# Side-chain swaps in a nanobody modelled against Giardia U2 small nuclear ribonucleoprotein B

The target was U2 small nuclear ribonucleoprotein B, a spliceosomal protein, from Giardia intestinalis; the sequence used may represent one domain. The modelled site covered a helical surface and its adjoining loops. All structures and binding changes described here were computed, and none was checked by experiment.

Target sequence: MNMLERNGTILFSEIDDRLTSQQIREALFVACSSFGPVLRVSSNRKALRGKAFVVFLCFPDAVACAARLHGTSFLSASLNAQIV

Starting nanobody sequence: QVQLVESGGGLVQAGGSLRLSCAASGRTSSIHAMGWFRQAQGKEREFVATINIETGRTYYTNSVKGRFTISRDDATNTVYLQMNSLKPEDTAIYYCAALVGRRSPGSRTLKYSLYWGQGTQVTVSS

Co-folded model of the target and the binder:
């Protein structure tokens, strides 16, 4: 990674409330890691209800991941994925 | 629908090696990524490694980097986890997972599902 690239963070929202934090983290690790190295996946049934953060080592990988997953039925009726 | 069957687990001494296999069957052309998780007794299931089926890019959790290698054989729809320099801490049930995506006819929305195998036990004795 060159010095001009920074971490990329995706906020996923509208995640199915019936999923546990563990189910969300596992699914996001598999899905997001296919785009690049993932540093962290954060989910919480209270503070982040229906939401999760994924932090990528490289910003472009986060952009590609968000573009692919946004609007899909992954973990959701219609997953919202945005770079934050 | 996709079915996953893991194999290759067993008992091995510390410092030894094992190769796990995950054979995928069913609608395998829809698989976008496959990966391995593991669950030690009394712990939450944790990510180990993943491979992007389209690009071949691989990623590993830090504790296994340099020791484990994930790979695939397109001809047999099989993904492998080569586990070297095994430690007692690697003892766990290892699960294969597949990320499956489909476009519905008449819809522009991709749909994704995560499928799991039943797991294979790996035991590393000191």
């Amino acid at each position: 990674m060159n010095m001009l690239e920074r971490n990329g963070t995706i906020l996923f929202s509208e995640i199915d409330d019936r999923l546990t934090s563990q189910q969300i983290r596992e699914a996001l690790f598999v899905a997001c890691s296919s785009f690049g190295p993932v540093l962290r996946v954060s989910s919480n049934r209270k503070a982040l209800r229906g939401k999760a953060f994924v932090v990528f080592l490289c910003f472009p990988d986060a952009v590609a991941c968000a573009a692919r997953l946004h609007g899909t039925s992954f973990l959701s009726a219609s997953l919202n994925a945005q770079i934050v | 629908q996709v079915q996953l069957v893991e194999s290759g687990g067993g008992l091995v001494q510390a410092g030894g090696s094992l190769r796990l296999s995950c054979a995928a069957s069913g609608r395998t052309s829809s698989i976008h990524a496959m990966g391995w998780f593991r669950q030690a007794q009394g712990k939450e299931r944790e990510f180990v490694a993943t491979i992007n089926i389209e690009t071949g890019r691989t990623y590993y959790t830090n504790s296994v980097k340099g020791r484990f290698t994930i790979s695939r054989d397109d001809a047999t729809n099989t993904v492998y986890l080569q586990m070297n320099s095994l430690k007692p801490e690697d003892t766990a049930i290892y699960y294969c997972a597949a990320l499956v995506g489909r476009r519905s006819p008449g819809s522009r929305t991709l749909k994704y599902s995560l499928y799991w195998g039943q797991g294979t036990q790996v035991t590393v004795s000191s």

Residues were numbered sequentially along each chain, not by an antibody scheme, and belong to the binder unless marked as the target's. Each variant was compared with the baseline, the best design up to that point.

## CDR3 position 112 and the CDR2 flank

The first variant carried Y112E in CDR3. The starting nanobody could not be placed reliably on the target, so Y112 had no assignable partners. Computed binding went up, and the variant became the baseline. E112 formed no persistent contact, leaving the gain unexplained by any direct interaction. Trading an aromatic ring for a charge may have altered how the loop settled.

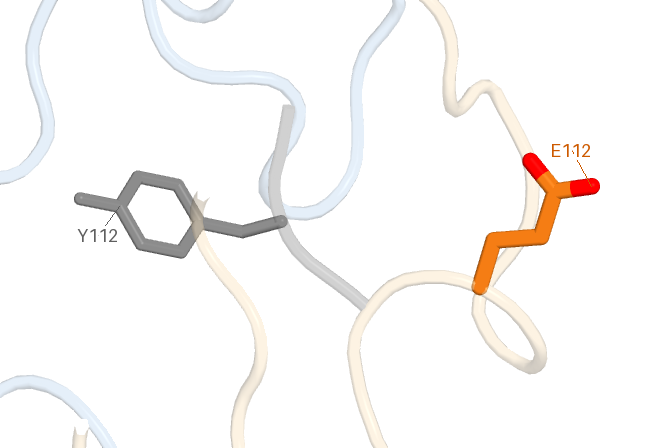
Y112E, with the old binder laid onto the new pose, the old side chain gray and the new one orange; target residues, blue in close-ups, are too distant to appear here. In every panel, a dashed line is a polar contact in that particular model; a bond that most other predictions lack is treated as absent in the text.

Y59N changed a CDR2 tyrosine that lay along target S33 through P37 and hydrogen-bonded to the backbone of target F35. With this swap computed binding went up, and it was retained. N59 bonded to the backbone of target S33 and still met target G36 and P37. Elsewhere, T50 gained a hydrogen bond to the backbone of target V30, while E44 reached target Q22 and formed a salt bridge with target R25. The smaller amide probably let this face of the nanobody sit closer.

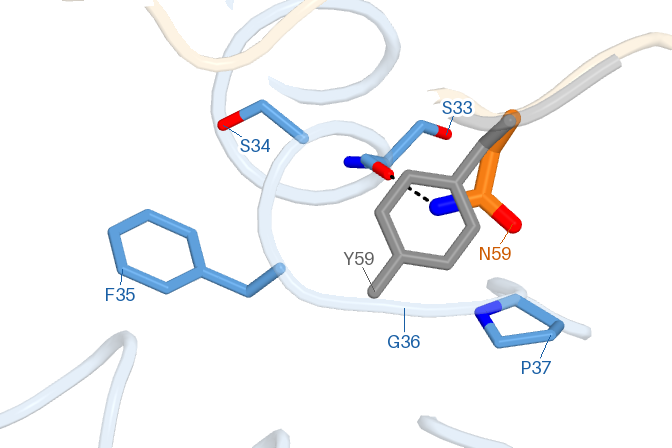
Y59N beside target S33, S34, F35, G36 and P37.

## Along the CDR3 loop

L110N replaced a leucine that rested against target L19 and Q23. Computed binding went down, so leucine stayed. N110 kept the contact with target L19 but not with target Q23, suggesting that a polar amide covered this patch less well than a hydrocarbon side chain.

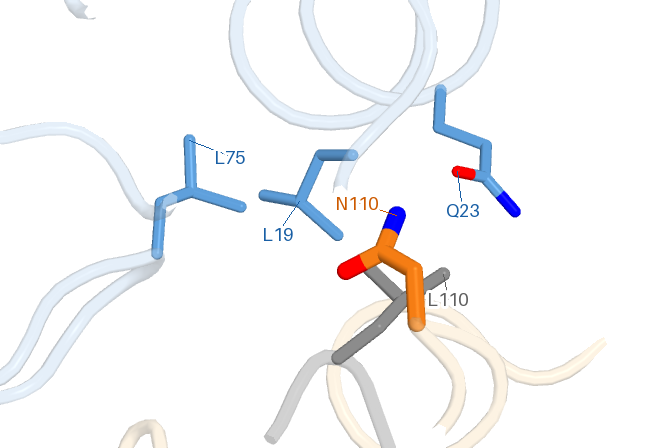
L110N near target L19, Q23 and L75.

The next variant combined L99I+G101A+S113G. L99 had occupied a hydrophobic patch of target V30, A31 and F74, and G101 had grazed target T72 and S73. S113 had lain against target F74 and L75, hydrogen-bonding to the backbone of target S73 and L75. Computed binding went up sharply, and all three swaps entered the baseline.

I99 kept the same partners, whereas A101 met target T72 and bonded through its backbone to target R68. G113 gave up the serine's hydrogen bonds and only brushed target F74. In addition, H32 bonded to target S34 and R108 reached target A77. The loop may have settled into a better fit, although this variant alone could not apportion the credit.

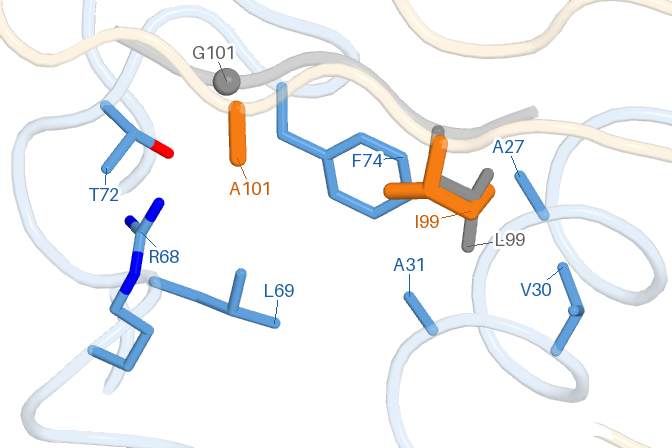
L99I+G101A among target A27, V30, A31, R68, L69, T72 and F74.

R102K altered a residue that held target S73 through hydrogen bonds from its own backbone. Computed binding was essentially unchanged, and the swap was not adopted. K102 made the same bonds, presumably because main-chain atoms were equally available in either residue.

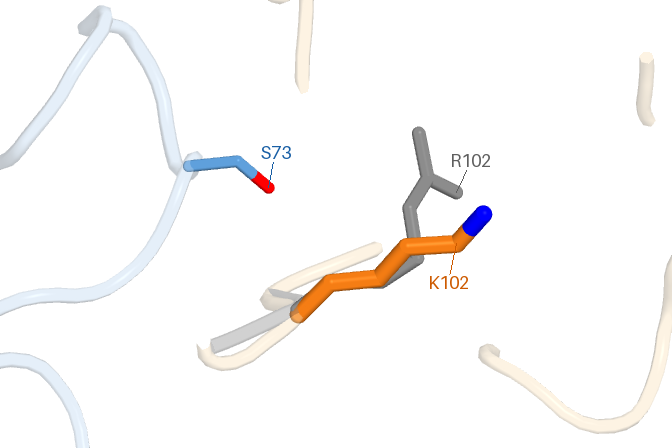
R102K next to target S73.

S107Y put a large ring where serine had only skimmed target S73 and S76. Computed binding held about level, leaving the baseline as it was. Y107 lightly touched target A77, while R108 lost that partner and R103 lost a hydrogen bond to the backbone of target H70. These peripheral contacts appeared to contribute little.

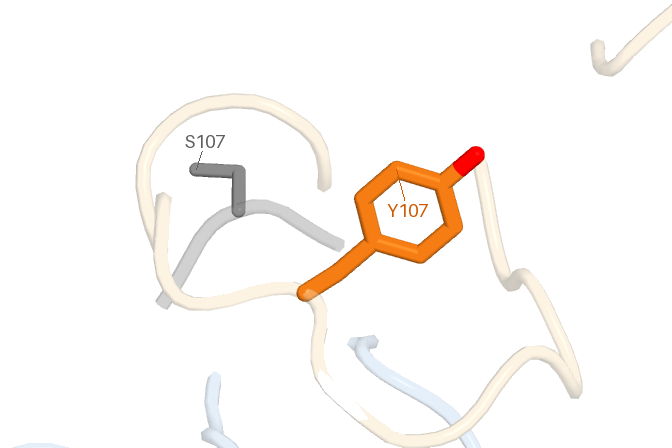
S107Y, with the old binder laid onto the new pose and no target residue near enough to draw.

## CDR2 and the two sides of CDR3

In CDR2, E54L replaced a glutamate that formed a salt bridge with target R68. Computed binding went down, and the swap was discarded. L54 found no lasting partner. The likely cost was the charge pairing, which a neutral hydrocarbon could not reproduce.

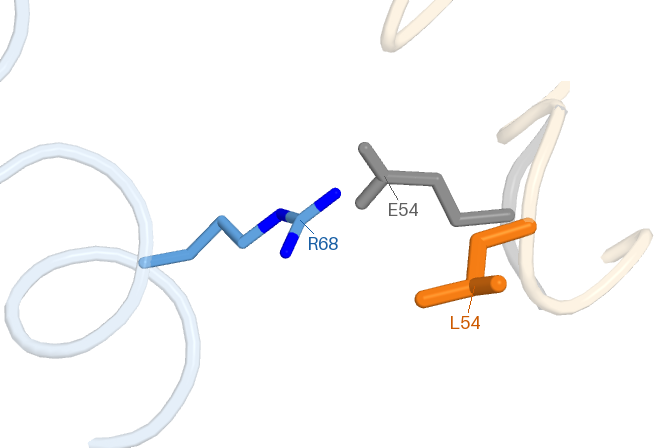
E54L opposite target R68.

G113Y added an aromatic side chain at a CDR3 glycine in marginal contact with target F74. Computed binding went down steeply, and glycine was kept. Y113 had no stable contact of its own, F47 separated from target V30, and R102 lost a backbone hydrogen bond to target S73. Such scattered losses suggested that the ring disturbed the loop and shifted the binder.

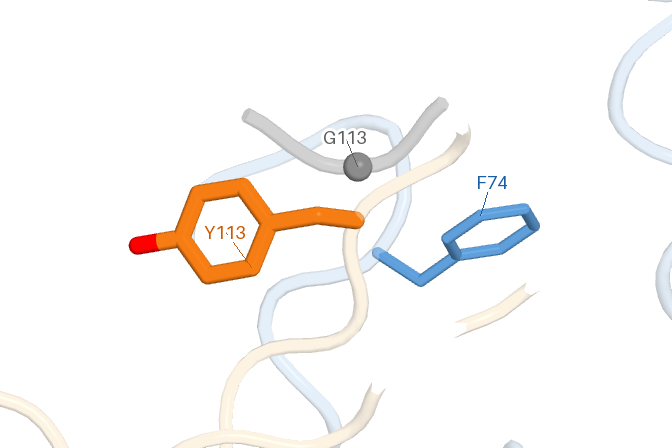
G113Y near target F74.

R57S shortened a CDR2 arginine that leaned on target F35, bonded to its backbone and formed a salt bridge with target D61. Computed binding scarcely moved, and the baseline kept arginine. S57 merely grazed target S34, and the bond from R103 to target H70 disappeared. The contacts did not explain this tolerance, although exposed salt bridges often yield little net energy because water competes for both charges.

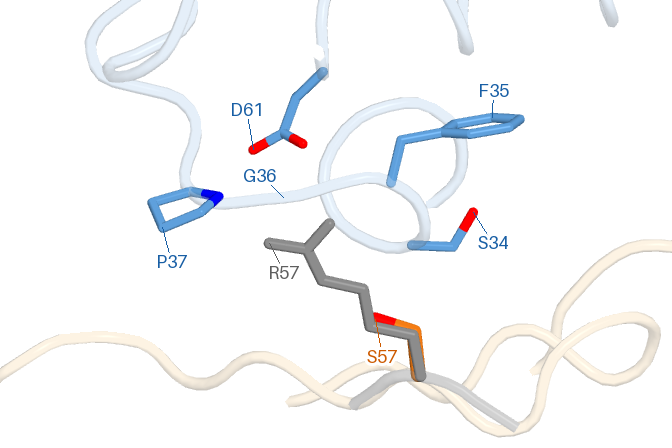
R57S with target S34, F35, G36, P37 and D61.

A33P+V100I+L110F spanned CDR1 and CDR3. A33 and V100 had made glancing contact with target S34 and F74, respectively, and L110 had nestled against target L19, Q23 and L75. The combination sent computed binding far down and was dropped. Neither P33 nor I100 held a contact, and F110 retained only target L19 and L75. H32 lost target S34 and F35, and F37 lost target E26, although L114 gained target E26 and V30. Proline might have distorted the backbone beside H32, but no swap in this set was tested alone.

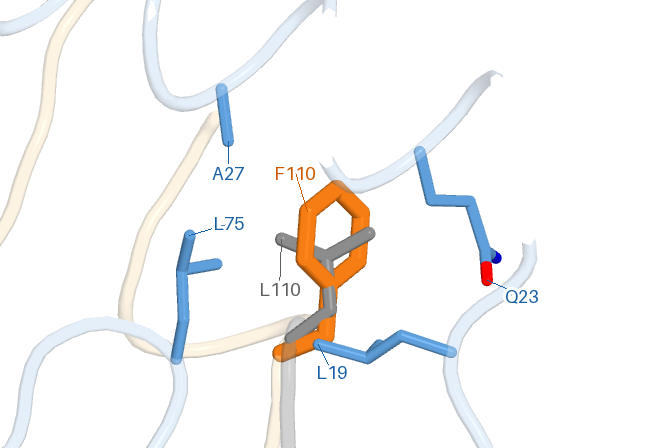
L110F among target L19, Q23, A27 and L75.

N59H exchanged the asparagine that bonded to the backbone of target S33 and touched target G36. With histidine, computed binding went down, so asparagine remained. H59 rested on target G36 and P37 without that bond. F47 and T50 both lost target V30, and R103 lost target H70, while L114 gained target E26. Like the original tyrosine, histidine seemed too bulky for the close approach that asparagine allowed.

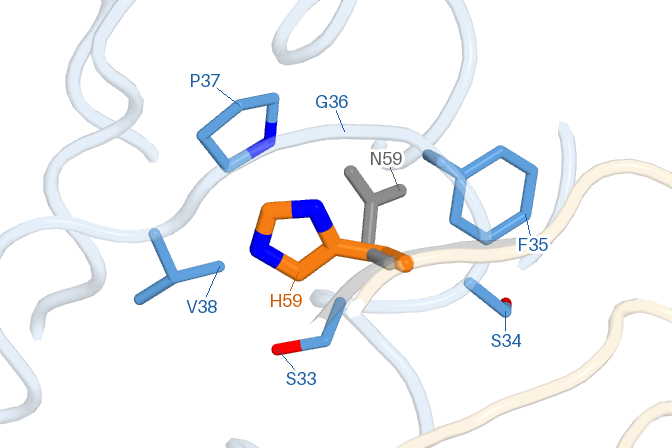
N59H along target S33 through V38.

N52E introduced a longer, charged side chain where asparagine had sat against target S34 and bonded to its backbone. Computed binding went down by a wide margin, and the baseline stood. E52 only brushed target F35 and R68. The framework lost the salt bridges from E44 to target R25 and from R45 to target E26, along with the contact between F47 and target V30. New contacts by H32, A101 and L114 did not compensate. Glutamate lacks the amide's hydrogen-bond donor, and losing that anchor probably displaced the wider interface.

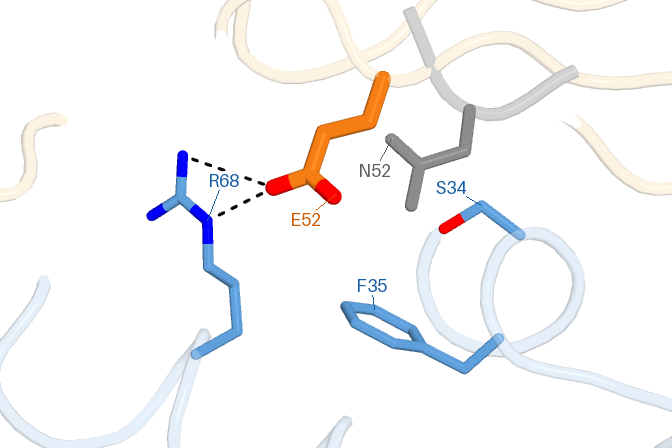
N52E beside target S34, F35 and R68.

## The tip and stem of CDR3

G106S gave a side chain to a glycine that skimmed target S73. No appreciable change in computed binding followed, and the swap was left out. S106 made no steady contact. L114 gained target E26, while R103 and R108 lost target H70 and A77, respectively, again suggesting a tolerant edge of the interface.

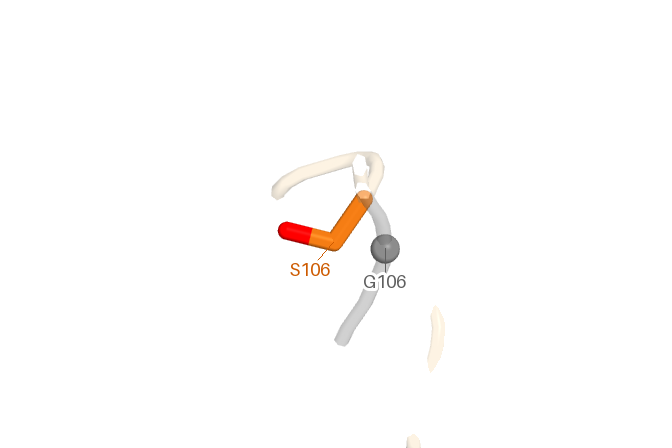
G106S, with no target residue close enough to draw.

A101G restored the original glycine, removing the methyl group from a residue that touched target T72 and bonded through its backbone to target R68. Computed binding went down markedly, so alanine was kept. G101 made only faint contact with target R68, S73 and F74. H32 lost its bond to target S34 and met target R68 instead, F47 left target V30, and R108 left target A77. This reversal isolated A101 as important within the earlier triple swap, probably because its methyl group both filled space and restrained the backbone.

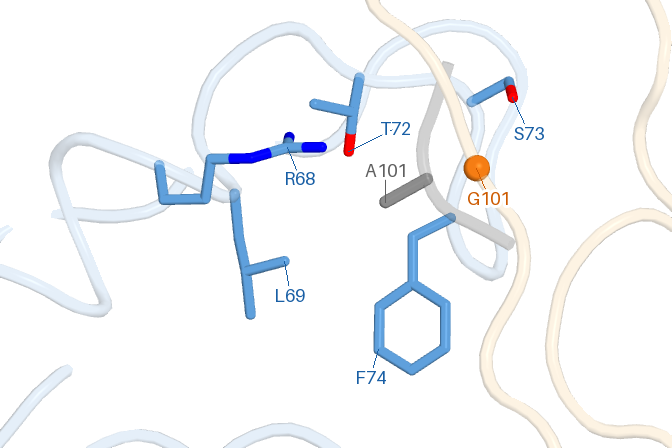
A101G among target R68, L69, T72, S73 and F74.

S107A removed the hydroxyl from the serine bordering target S73 and S76. Computed binding stayed about the same, as did the choice of baseline. A107 had no persistent partner; N59 gained target P37, and R103 lost its bond to target H70. Since tyrosine had also been neutral, side-chain size seemed to matter little here.

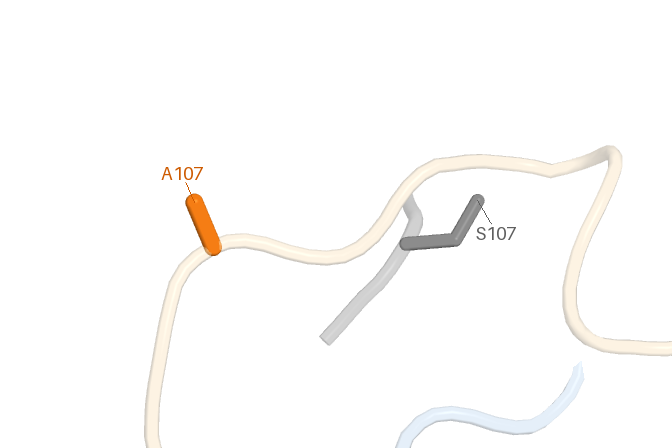
S107A, with the old binder laid onto the new pose and no target residue in drawing range.

E54Y+A101Y+G113M enlarged residues in CDR2 and CDR3. E54 had paired with target R68, A101 had engaged target R68 and T72, and G113 had grazed target F74. Computed binding went down heavily, and none of the swaps was carried forward. Y54 and M113 lacked stable contacts, while Y101 lay against target R68 and L69 without the backbone bond. H32 lost target F35, F47 lost target V30, and the bond from T50 moved from target V30 to target S33. Crowding was plausible, though the loss could not be assigned to one swap.

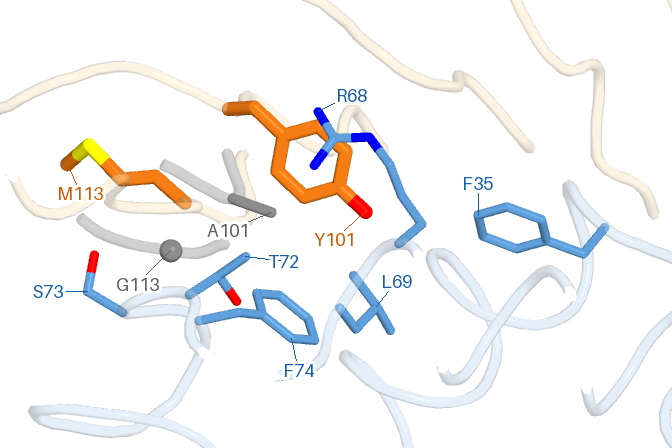
A101Y+G113M with target F35, R68, L69, T72, S73 and F74.

I99V trimmed the isoleucine lodged against target V30, A31 and F74. Computed binding went up, making this variant the baseline. V99 kept target A31 and F74 but no longer reached target V30, and R108 lost target A77. The contacts alone did not account for the gain; a smaller branched side chain may have fitted with less strain.

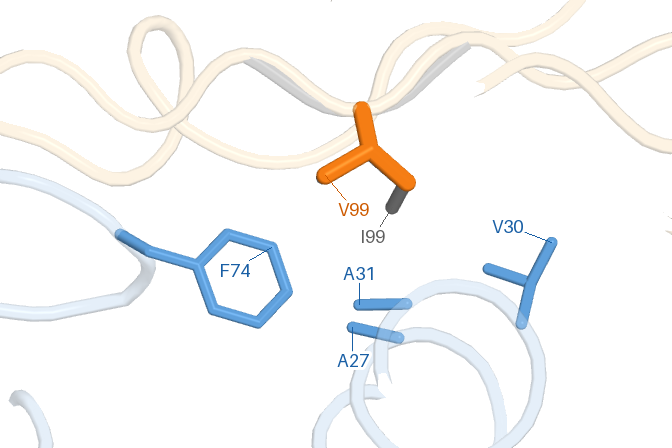
I99V against target A27, V30, A31 and F74.

R102S removed the charge from the residue whose backbone bonded to target S73. Computed binding remained level, and arginine stayed. S102 preserved those bonds, while R103 gained hydrogen bonds to the backbone of target A67 and R68 and a contact with target T72. Position 102 appeared to act through its main chain.

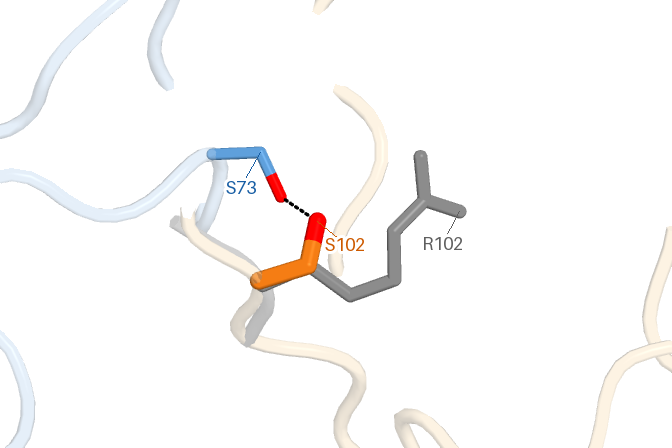
R102S next to target S73.

R102K was then tested on the V99 baseline, where the arginine's backbone still paired with target S73. Once more computed binding showed no clear change, and the swap was not kept. K102 maintained the pairing, and R103 gained the same contacts as in the serine variant, apparently with little net benefit.

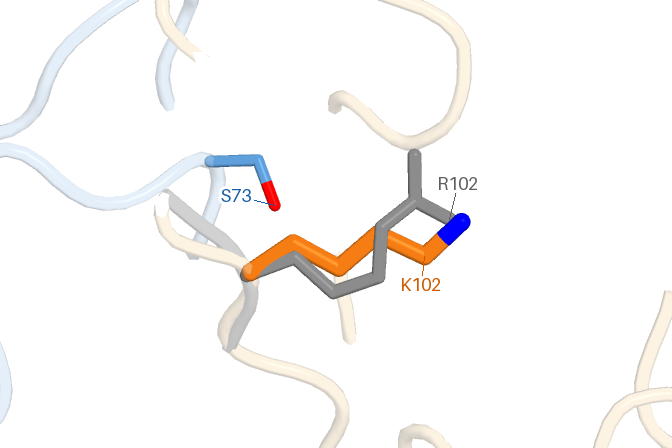
R102K with target S73.

## The assembled interface

The best design overall was the I99V variant, which differed from the start by Y59N+L99V+G101A+Y112E+S113G. Its computed binding was far above that of the starting nanobody, and its interface was modelled with confidence.

Final nanobody sequence: QVQLVESGGGLVQAGGSLRLSCAASGRTSSIHAMGWFRQAQGKEREFVATINIETGRTNYTNSVKGRFTISRDDATNTVYLQMNSLKPEDTAIYYCAAVVARRSPGSRTLKEGLYWGQGTQVTVSS

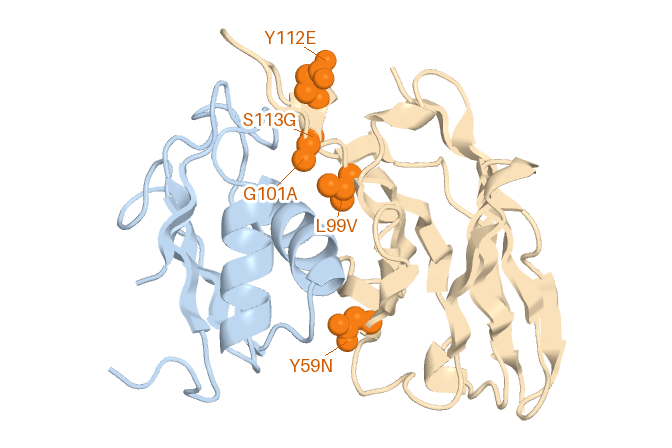
The whole final complex, with the target pale blue, the binder pale orange and side chains that differ from the start as orange spheres.

The predictions favored compact hydrogen-bonding side chains along the target backbone from V30 to S34, supplied by T50, N52 and N59, with H32 also engaging target S34. Framework F37, F47 and W116, together with L114, covered the target helix from E26 onward. E44, R45 and E54 complemented the charges of target R25, E26 and R68, respectively, although of these pairs only that of E54 was probed directly.

In CDR3, the predictions favored small residues: valine at 99 against target A31 and F74, alanine at 101 against target T72 and F74, and glycine rather than a bulky group at 113. Position 102 contributed backbone bonds to target S73 with every side chain tried, and positions 57, 106 and 107 also tolerated their swaps. Glutamate was preferred to tyrosine at 112, and leucine to asparagine at 110, though neither position was among the main final contacts. For predicted binding, the changes to avoid were glutamate at 52, loss of the acid at 54, rings at 59 or 113, and removal of the methyl group at 101.